# Reshaping a nanobody against SdhE

Our starting design was a nanobody modelled against the helices and a neighboring loop of its target, the FAD assembly factor SdhE from Rhodobacterales.

The target: MSEPLDVMRKRLHMRSIRRGIKEMDLILMGFSKAHLAGLDATQLAVYDRLLNENDHDLYQWVSGQSDGPTEYDTLMAIIREGAVGVTRPTA

The starting design: EVQLVESGGGLVQPGGSLTLSCAASGFTISSYSMAWYRQAPGKKRELVAGILSDGMALYMDSVKGRFTISRDNAKNSVYLQMNSLRAEDTAVYYCATLRYRPPGSTGPRKDLWGQGTLVTVSS

The predicted pose of the binder on its target:
Amino acid sequence: MSEPLDVMRKRLHMRSIRRGIKEMDLILMGFSKAHLAGLDATQLAVYDRLLNENDHDLYQWVSGQSDGPTEYDTLMAIIREGAVGVTRPTA
Amino acid sequence: EVQLVESGGGLVQPGGSLTLSCAASGFTISSYSMAWYRQAPGKKRELVAGILSDGMALYMDSVKGRFTISRDNAKNSVYLQMNSLRAEDTAVYYCATLRYRPPGSTGPRKDLWGQGTLVTVSS
Repeated sequence: MSEPLDVMRKRLHMRSIRRGIKEMDLILMGFSKAHLAGLDATQLAVYDRLLNENDHDLYQWVSGQSDGPTEYDTLMAIIREGAVGVTRPTA
Repeated sequence: EVQLVESGGGLVQPGGSLTLSCAASGFTISSYSMAWYRQAPGKKRELVAGILSDGMALYMDSVKGRFTISRDNAKNSVYLQMNSLRAEDTAVYYCATLRYRPPGSTGPRKDLWGQGTLVTVSS
């Protein structure tokens, strides 16, 4: 059986704030604080997979420098809103 | 011509309901993620709800439980059912295709936006 949702949210919060890249820490901390409690089990599973992606790839996707997997489109739309003013916005 | 056209906006009393529609033309939505955004006077445009190509939906906390996003790929359309409307839901609502890139083009993907439809919640 998979972990309880409350435990999963705490684990994902901790993984969000410990990326080791200042910009990513700020962006994912903001997302986690504002939204993580509102995600259901399916969405939390998608976010869990996103956090397992390579950090260089995540940075490229969040900053808009490259495409990411389409399964993350809706979460990424929210995450990218928090990236404005931290990474370069698209112009 | 590639475009998204929103409809269904109007004046509604608090507690009322509206269904917004978004018709796409010039391309098929079947492989794209779709979203509804809104912009209230004096505020930044904000995400309301999104839906992946497989139908998995995500809602912002402010609308969760009141709004439902859906897609009908056969009709090339996306919908937003809005229930229990509040004054703070007053905004221009925009349909968007997330990460659109025209066939044969190069360069970064960007969102494709509609013109918007006004929803006013007021007595």

Residues were numbered sequentially along each chain, without an antibody scheme. In the binder's CDR2, L52 and L58 sat around target T74, while framework residues L47 and M60 covered target I78. From CDR3, R99, R101 and R109 formed salt bridges with target D67.

Every structure and every change in binding came from computation, with nothing measured. Each design was built on the best one so far, which we called the template, and compared with it.

## 1. D54N, P108L, D111S

The predicted binding call for D54N, P108L and D111S was a gain. None of these positions touched the target steadily before or after, so the contacts offered no explanation. Shedding negative charge may have suited an acidic site. This design became the template.

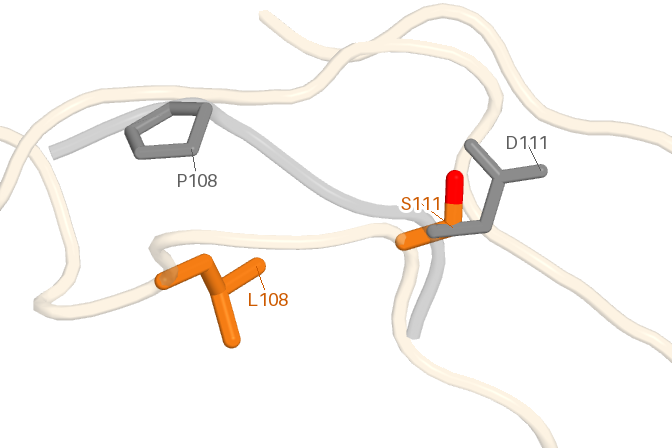
P108L and D111S, with the old binder laid onto the new pose: old side chains are gray, new ones orange, and target residues blue, though none is close enough to appear here. Each close-up shows one of several predicted models, with close polar atoms joined by dashes; the text follows the consensus of the predictions, so the two can differ.

## 2. L52F, L58K, Y59R

Carrying L52F, L58K and Y59R, the binder was predicted to bind far less readily. It could not be placed reliably, leaving only the old contacts to reason from. Binder L58 had rested against target Q43, T74, L75 and I78, a partly hydrophobic patch where lysine's charge may have been costly to bury. We kept the template.

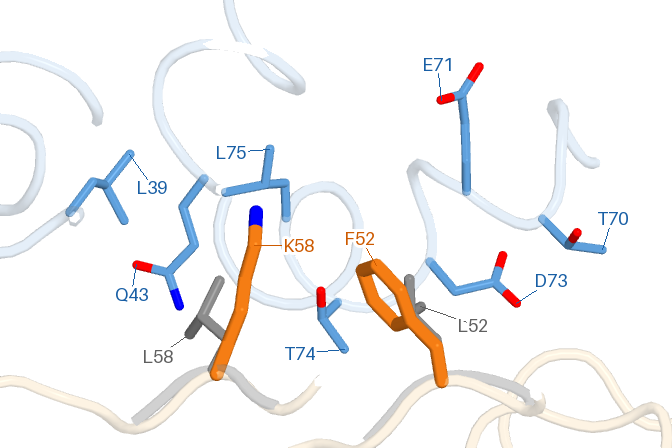
L58K and L52F laid onto the template's pose, near target L39, Q43, E71, T74 and L75.

## 3. L52Q, L58Y, R99Y

Introduced together, L52Q, L58Y and R99Y were a predicted improvement for binding. Where leucine had only leaned on the surface, binder Q52 hydrogen-bonded to target T74 and to the backbone of T70, E71 and T74. The larger Y58 kept its predecessor's contacts and reached target L39.

Binder Y99 gave up arginine's salt bridge to target D67, lying against D73 and hydrogen-bonding to R80 instead. Elsewhere, binder L47 settled against target A77 and E81, while binder S33 lost target D73. Better polar pairing and broader coverage plausibly helped, though no single mutation could claim the credit. All three entered the template.

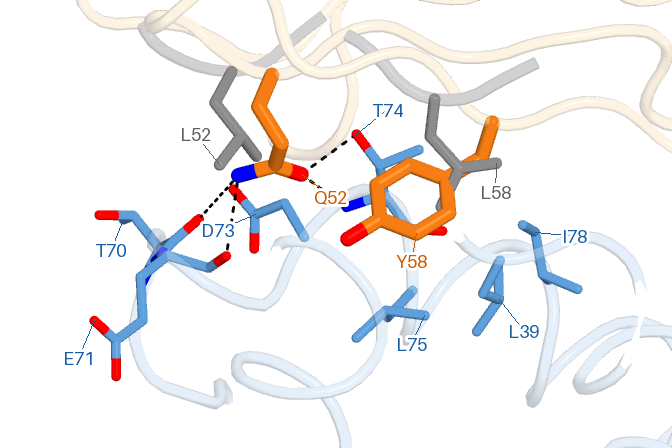
L58Y and L52Q among target L39, T70, E71, T74, L75 and I78.

## 4. L98F, R101S, R109Y

With L98F, R101S and R109Y, the binder was computed to fall far short of the template. No dependable pose emerged. Binder R101 and R109 had both paired with target D67, and R109 also with D73, so removing their charges probably cost an anchor. Phenylalanine may also have crowded target A77, where binder L98 had sat. The template stayed.

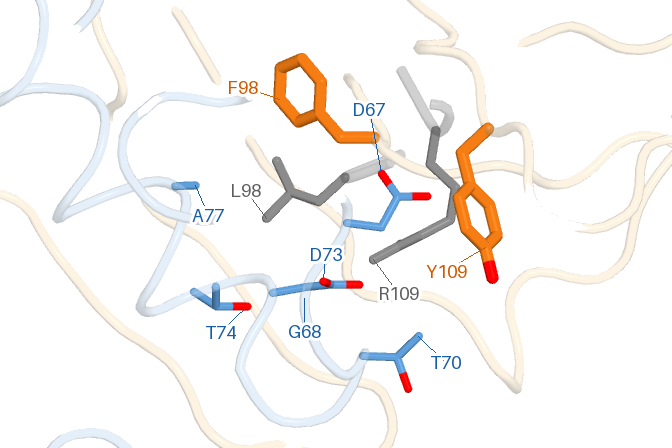
R109Y and L98F laid onto the template's pose, beside target D67, G68, D73 and A77.

## 5. N54D, S111N

With N54D and S111N, the binder's predicted hold on the target tightened. The first mutation restored the original aspartate, so the asparagine from design 1 was evidently dispensable. Neither position made a lasting target contact in either form, leaving the gain unexplained. This design became the template.

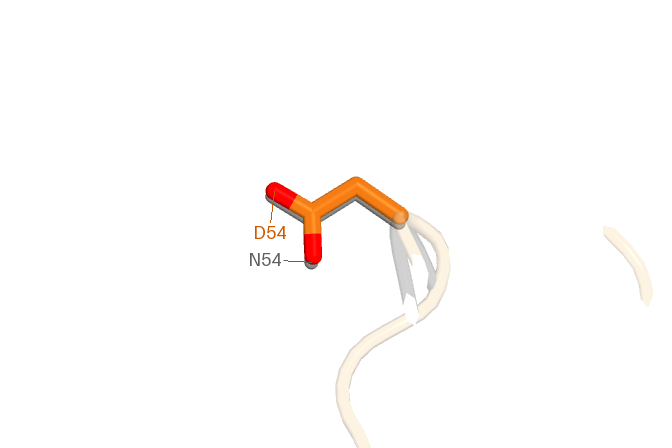
N54D, with no target residue near enough to be drawn.

## 6. A57D, Y99W

For A57D and Y99W, the computed call was a large loss. Binder D57 kept the backbone hydrogen bond to target Q43. Binder W99 stayed against target D73 and R80 but exchanged A77 for M76, and binder S33 lost its hydrogen bond to target T74. Either the bulkier ring or the new interface charge could have been responsible. Neither mutation was kept.

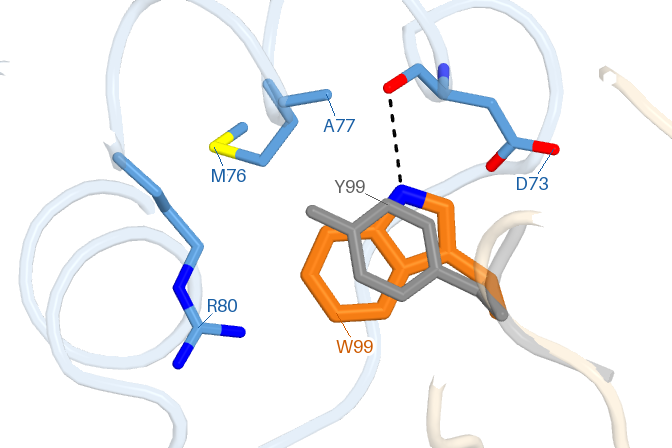
Y99W beside target D73, M76, A77 and R80.

## 7. R101H, L108V

Given R101H and L108V, the binder was expected to engage the target much less readily. Histidine, shorter and mostly neutral, lost arginine's salt bridge to target D67. Binder L108 by now lay against target Q65 and S66, whereas the smaller valine only grazed that loop. Both changes plausibly loosened CDR3's grip, and we kept the template.

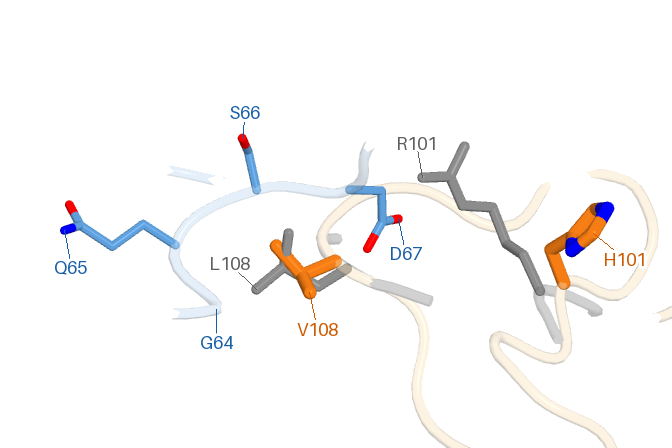
L108V and R101H along target G64, Q65, S66 and D67.

## 8. M56K, L98H, Y99N

Brought into the template, M56K, L98H and Y99N were a major predicted setback. The pose became uncertain. Binder M56 had covered target T42, Q43 and V46, while binder L98 and Y99 had met at target A77. Charged or polar replacements probably suited these partly nonpolar surfaces poorly. None was carried forward.

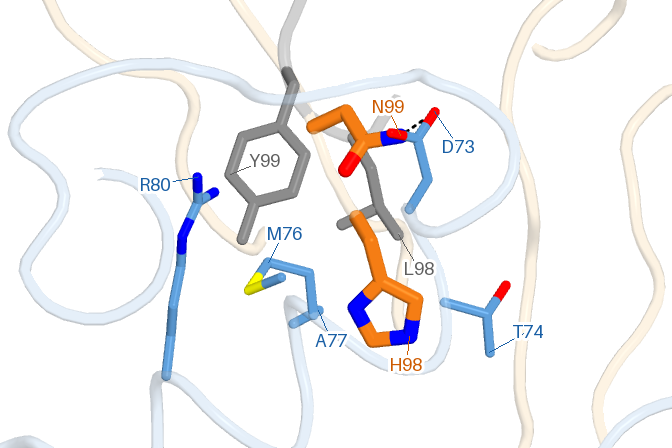
Y99N and L98H with target D73, T74, M76, A77 and R80.

## 9. Y99G, R101Y, G107P

The design with Y99G, R101Y and G107P greatly underperformed the template in the prediction. It had no trustworthy placement. Glycine removed the ring that had covered target D73, A77 and R80, and tyrosine could not replace a salt bridge to target D67. Proline may also have restricted the shape of CDR3. The template stood.

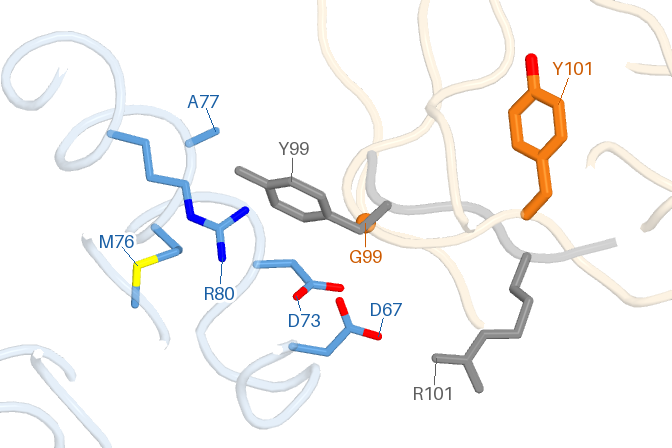
Y99G and R101Y laid onto the template's pose, near target D67, D73, A77 and R80.

## 10. Y58H, Y99W

With Y58H and Y99W, the modelled hold loosened. Binder H58 gained a hydrogen bond to target T74 but no longer reached L39. Tryptophan kept tyrosine's partners and added target M76, yet binder L98 lost target A77, and binder R109 lost its bridge to target D73. The new contacts apparently did not repay those losses, so the template remained.

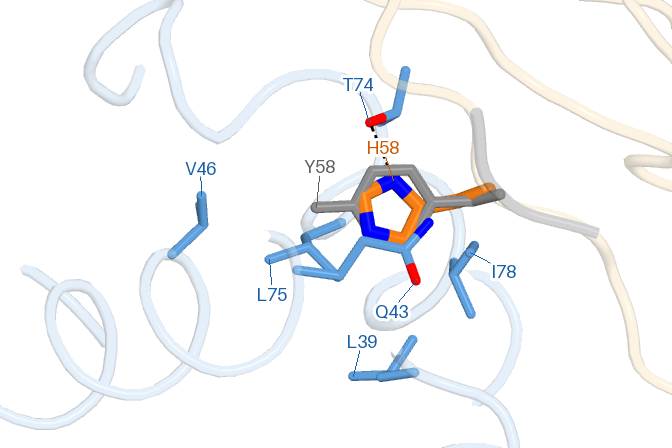
Y58H among target L39, Q43, V46, T74, L75 and I78.

## 11. Q52N, Y58L, Y99R

The binding call for Q52N, Y58L and Y99R was a steep predicted loss. Binder N52 preserved glutamine's contacts, but binder L58 fell short of target L39. The restored arginine bridged to target D67 and D73 while approaching the positive target R80, and binder R109 lost its own bridge to D73. Repulsion and reduced packing may have outweighed the new ion pairs. We kept the template.

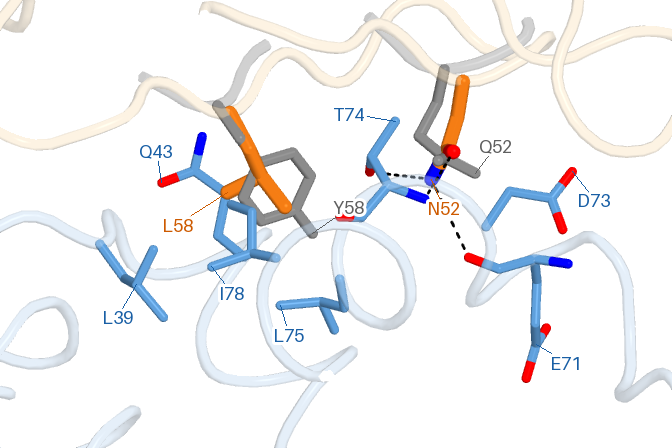
Y58L and Q52N with target L39, Q43, E71, T74 and I78.

## 12. Y99R, L108S

Bearing Y99R and L108S, the binder was predicted to bind far less readily. Arginine again paired with target D67 and D73, abandoning tyrosine's seat on A77 and R80. Binder S108 lost touch with target Q65 and S66, and binder R109 lost hydrogen bonds to target D67 and G68. No close approach of like charges appeared here, suggesting that repulsion was not the whole story. Both mutations were dropped.

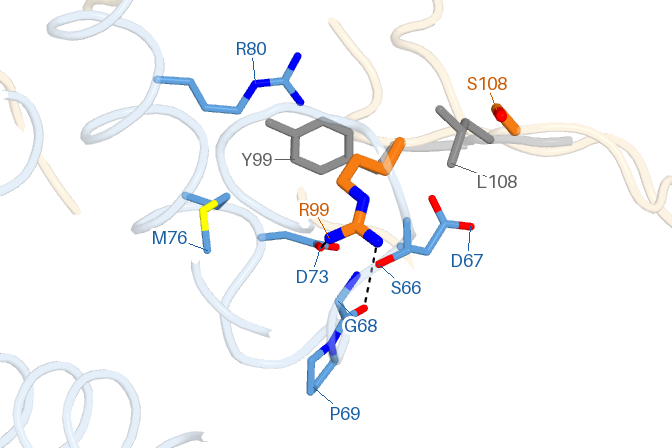
Y99R and L108S near target S66, D67, G68, D73 and R80.

## 13. Q52L, Y58L, Y99R

Introduced into this binder, Q52L, Y58L and Y99R were a severe setback for computed binding. They exactly reversed design 3. Binder position 52 lost its hydrogen bonds, position 58 lost target L39, and the arginine sat near target R80. Binder L47 also stopped resting on target A77 and E81. This supported the earlier trio as a group, and it stayed in the template.

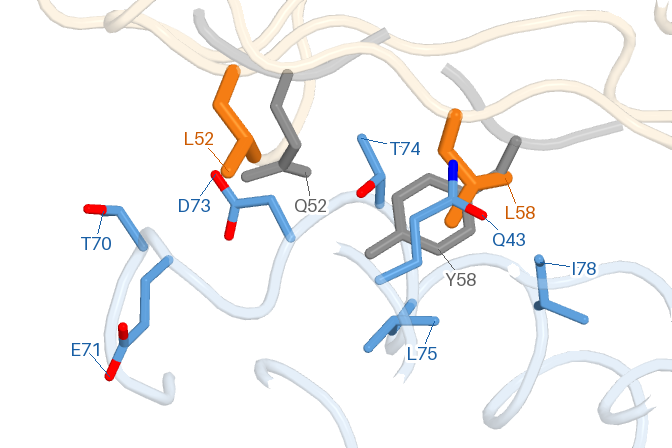
Y58L and Q52L beside target Q43, T70, E71, T74 and I78.

## 14. L98N, Y99V

Assessed with L98N and Y99V, the binder was predicted to trail the template badly. Its position on the target was unresolved. As in design 8, both binder residues covering target A77 had changed. Asparagine was probably too polar, or valine too short to span target D73 to R80. The template was unchanged.

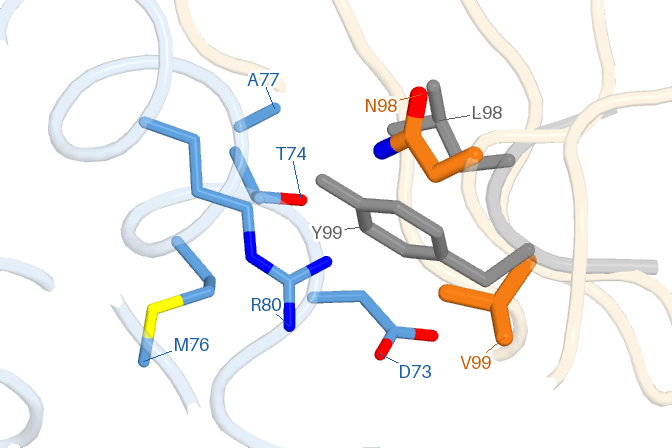
L98N and Y99V with target D73, T74, M76, A77 and R80.

## 15. S33Y, Y99H, L108M

With S33Y, Y99H and L108M, the expected hold slackened sharply. There was no reliable pose to inspect. The binder's small S33 had hydrogen-bonded to target T74, where tyrosine may not have fitted. The other mutations altered side chains lying on the target's helix and loop, so the cause remained open. We kept the template.

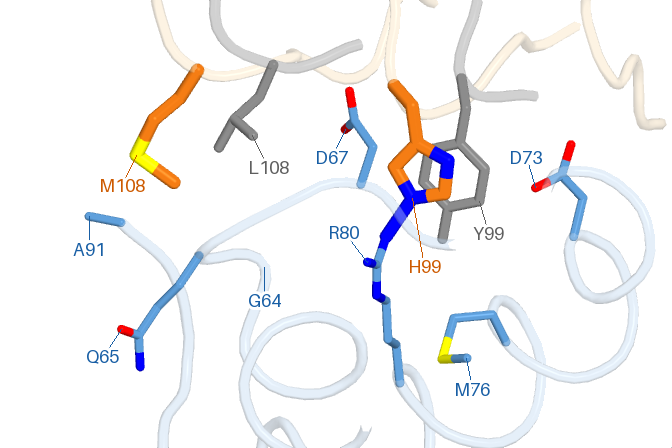
Y99H and L108M near target Q65, D67, D73, M76 and R80.

## 16. G50T, Q52E, Y58S

The predicted call for G50T, Q52E and Y58S was a large loss. Binder T50 made closer contact with target T74. Binder E52 still bonded to that threonine but lost the bonds to the target backbone, consistent with glutamate lacking glutamine's amide donor. Binder S58 traded the ring's broad coverage for a hydrogen bond to target Q43, while binder A57 lost its own bond there. None of the mutations was retained.

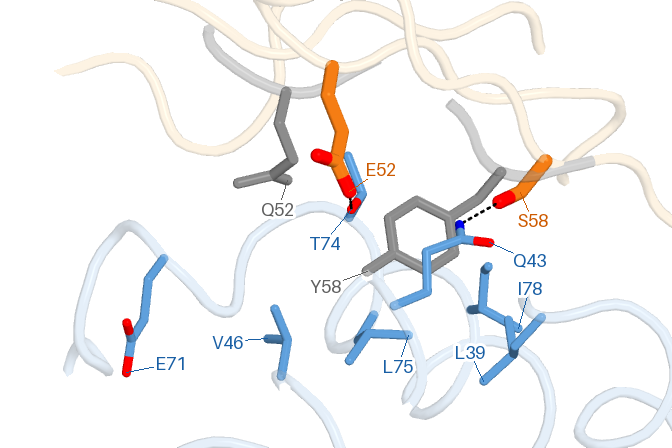
Y58S and Q52E among target L39, Q43, E71, T74, L75 and I78.

## 17. Y58I, Y99W, R101Y

Carrying Y58I, Y99W and R101Y, the binder was modelled as binding much less readily. Isoleucine kept target Q43 and T74 but lost the hydrophobic L39, L75 and I78. Binder Y101 lost the pairing with target D67. Tryptophan retained tyrosine's partners, making the other two mutations the likelier causes, though neither was isolated. The template stood.

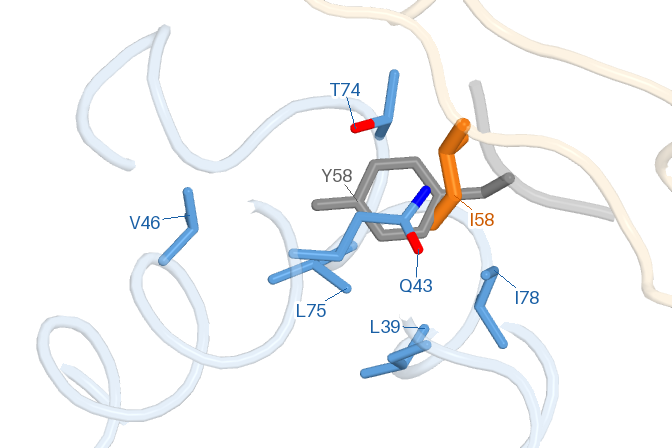
Y58I beside target L39, Q43, V46, T74, L75 and I78.

## What this target wants from a binder

The best design overall was design 5: EVQLVESGGGLVQPGGSLTLSCAASGFTISSYSMAWYRQAPGKKRELVAGIQSDGMAYYMDSVKGRFTISRDNAKNSVYLQMNSLRAEDTAVYYCATLYYRPPGSTGLRKNLWGQGTLVTVSS

It differed from the start by L52Q, L58Y, R99Y, P108L and D111N. Its predicted binding was far better than the starting design's, with moderate confidence in the modelled interface.

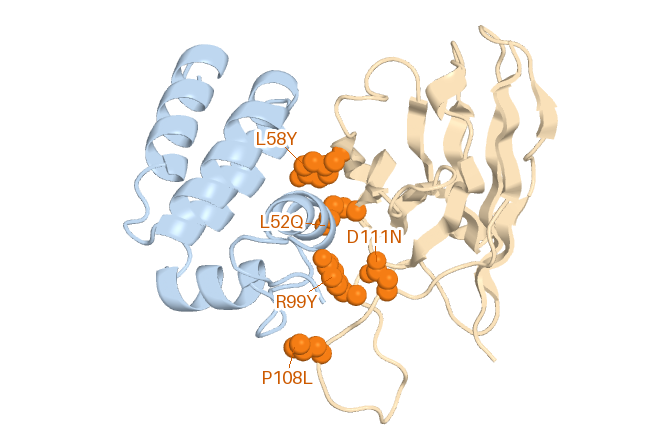
The whole final complex, with the target pale blue, the binder pale orange, and side chains that differ from the start as orange spheres.

Because mutations always came in groups, the preferences at individual positions were inferences. In CDR2, the predictions favored tyrosine at binder position 58, spanning target L39, Q43, T74, L75 and I78, and glutamine at 52, bonding to the target backbone around E71 and T74. Binder M56, L47 and M60 supplied nonpolar contact around them, with a small polar residue at 33.

In CDR3, they favored leucine at 98 and tyrosine at 99 over target A77 and its neighbors. Arginines at binder 101 and 109 answered target D67, and leucine at binder 108 lay along target Q65 and S66. Binder N111 had no evident interface role.

The predictions disfavored designs that removed those arginines, shrank or charged binder position 58, or made position 98 polar. Every design that replaced Y99 also fared worse, even with a larger ring or extra salt bridges. On the whole, they favored positive charge facing the target's acidic loop, and tyrosines and nonpolar side chains lying against its helices.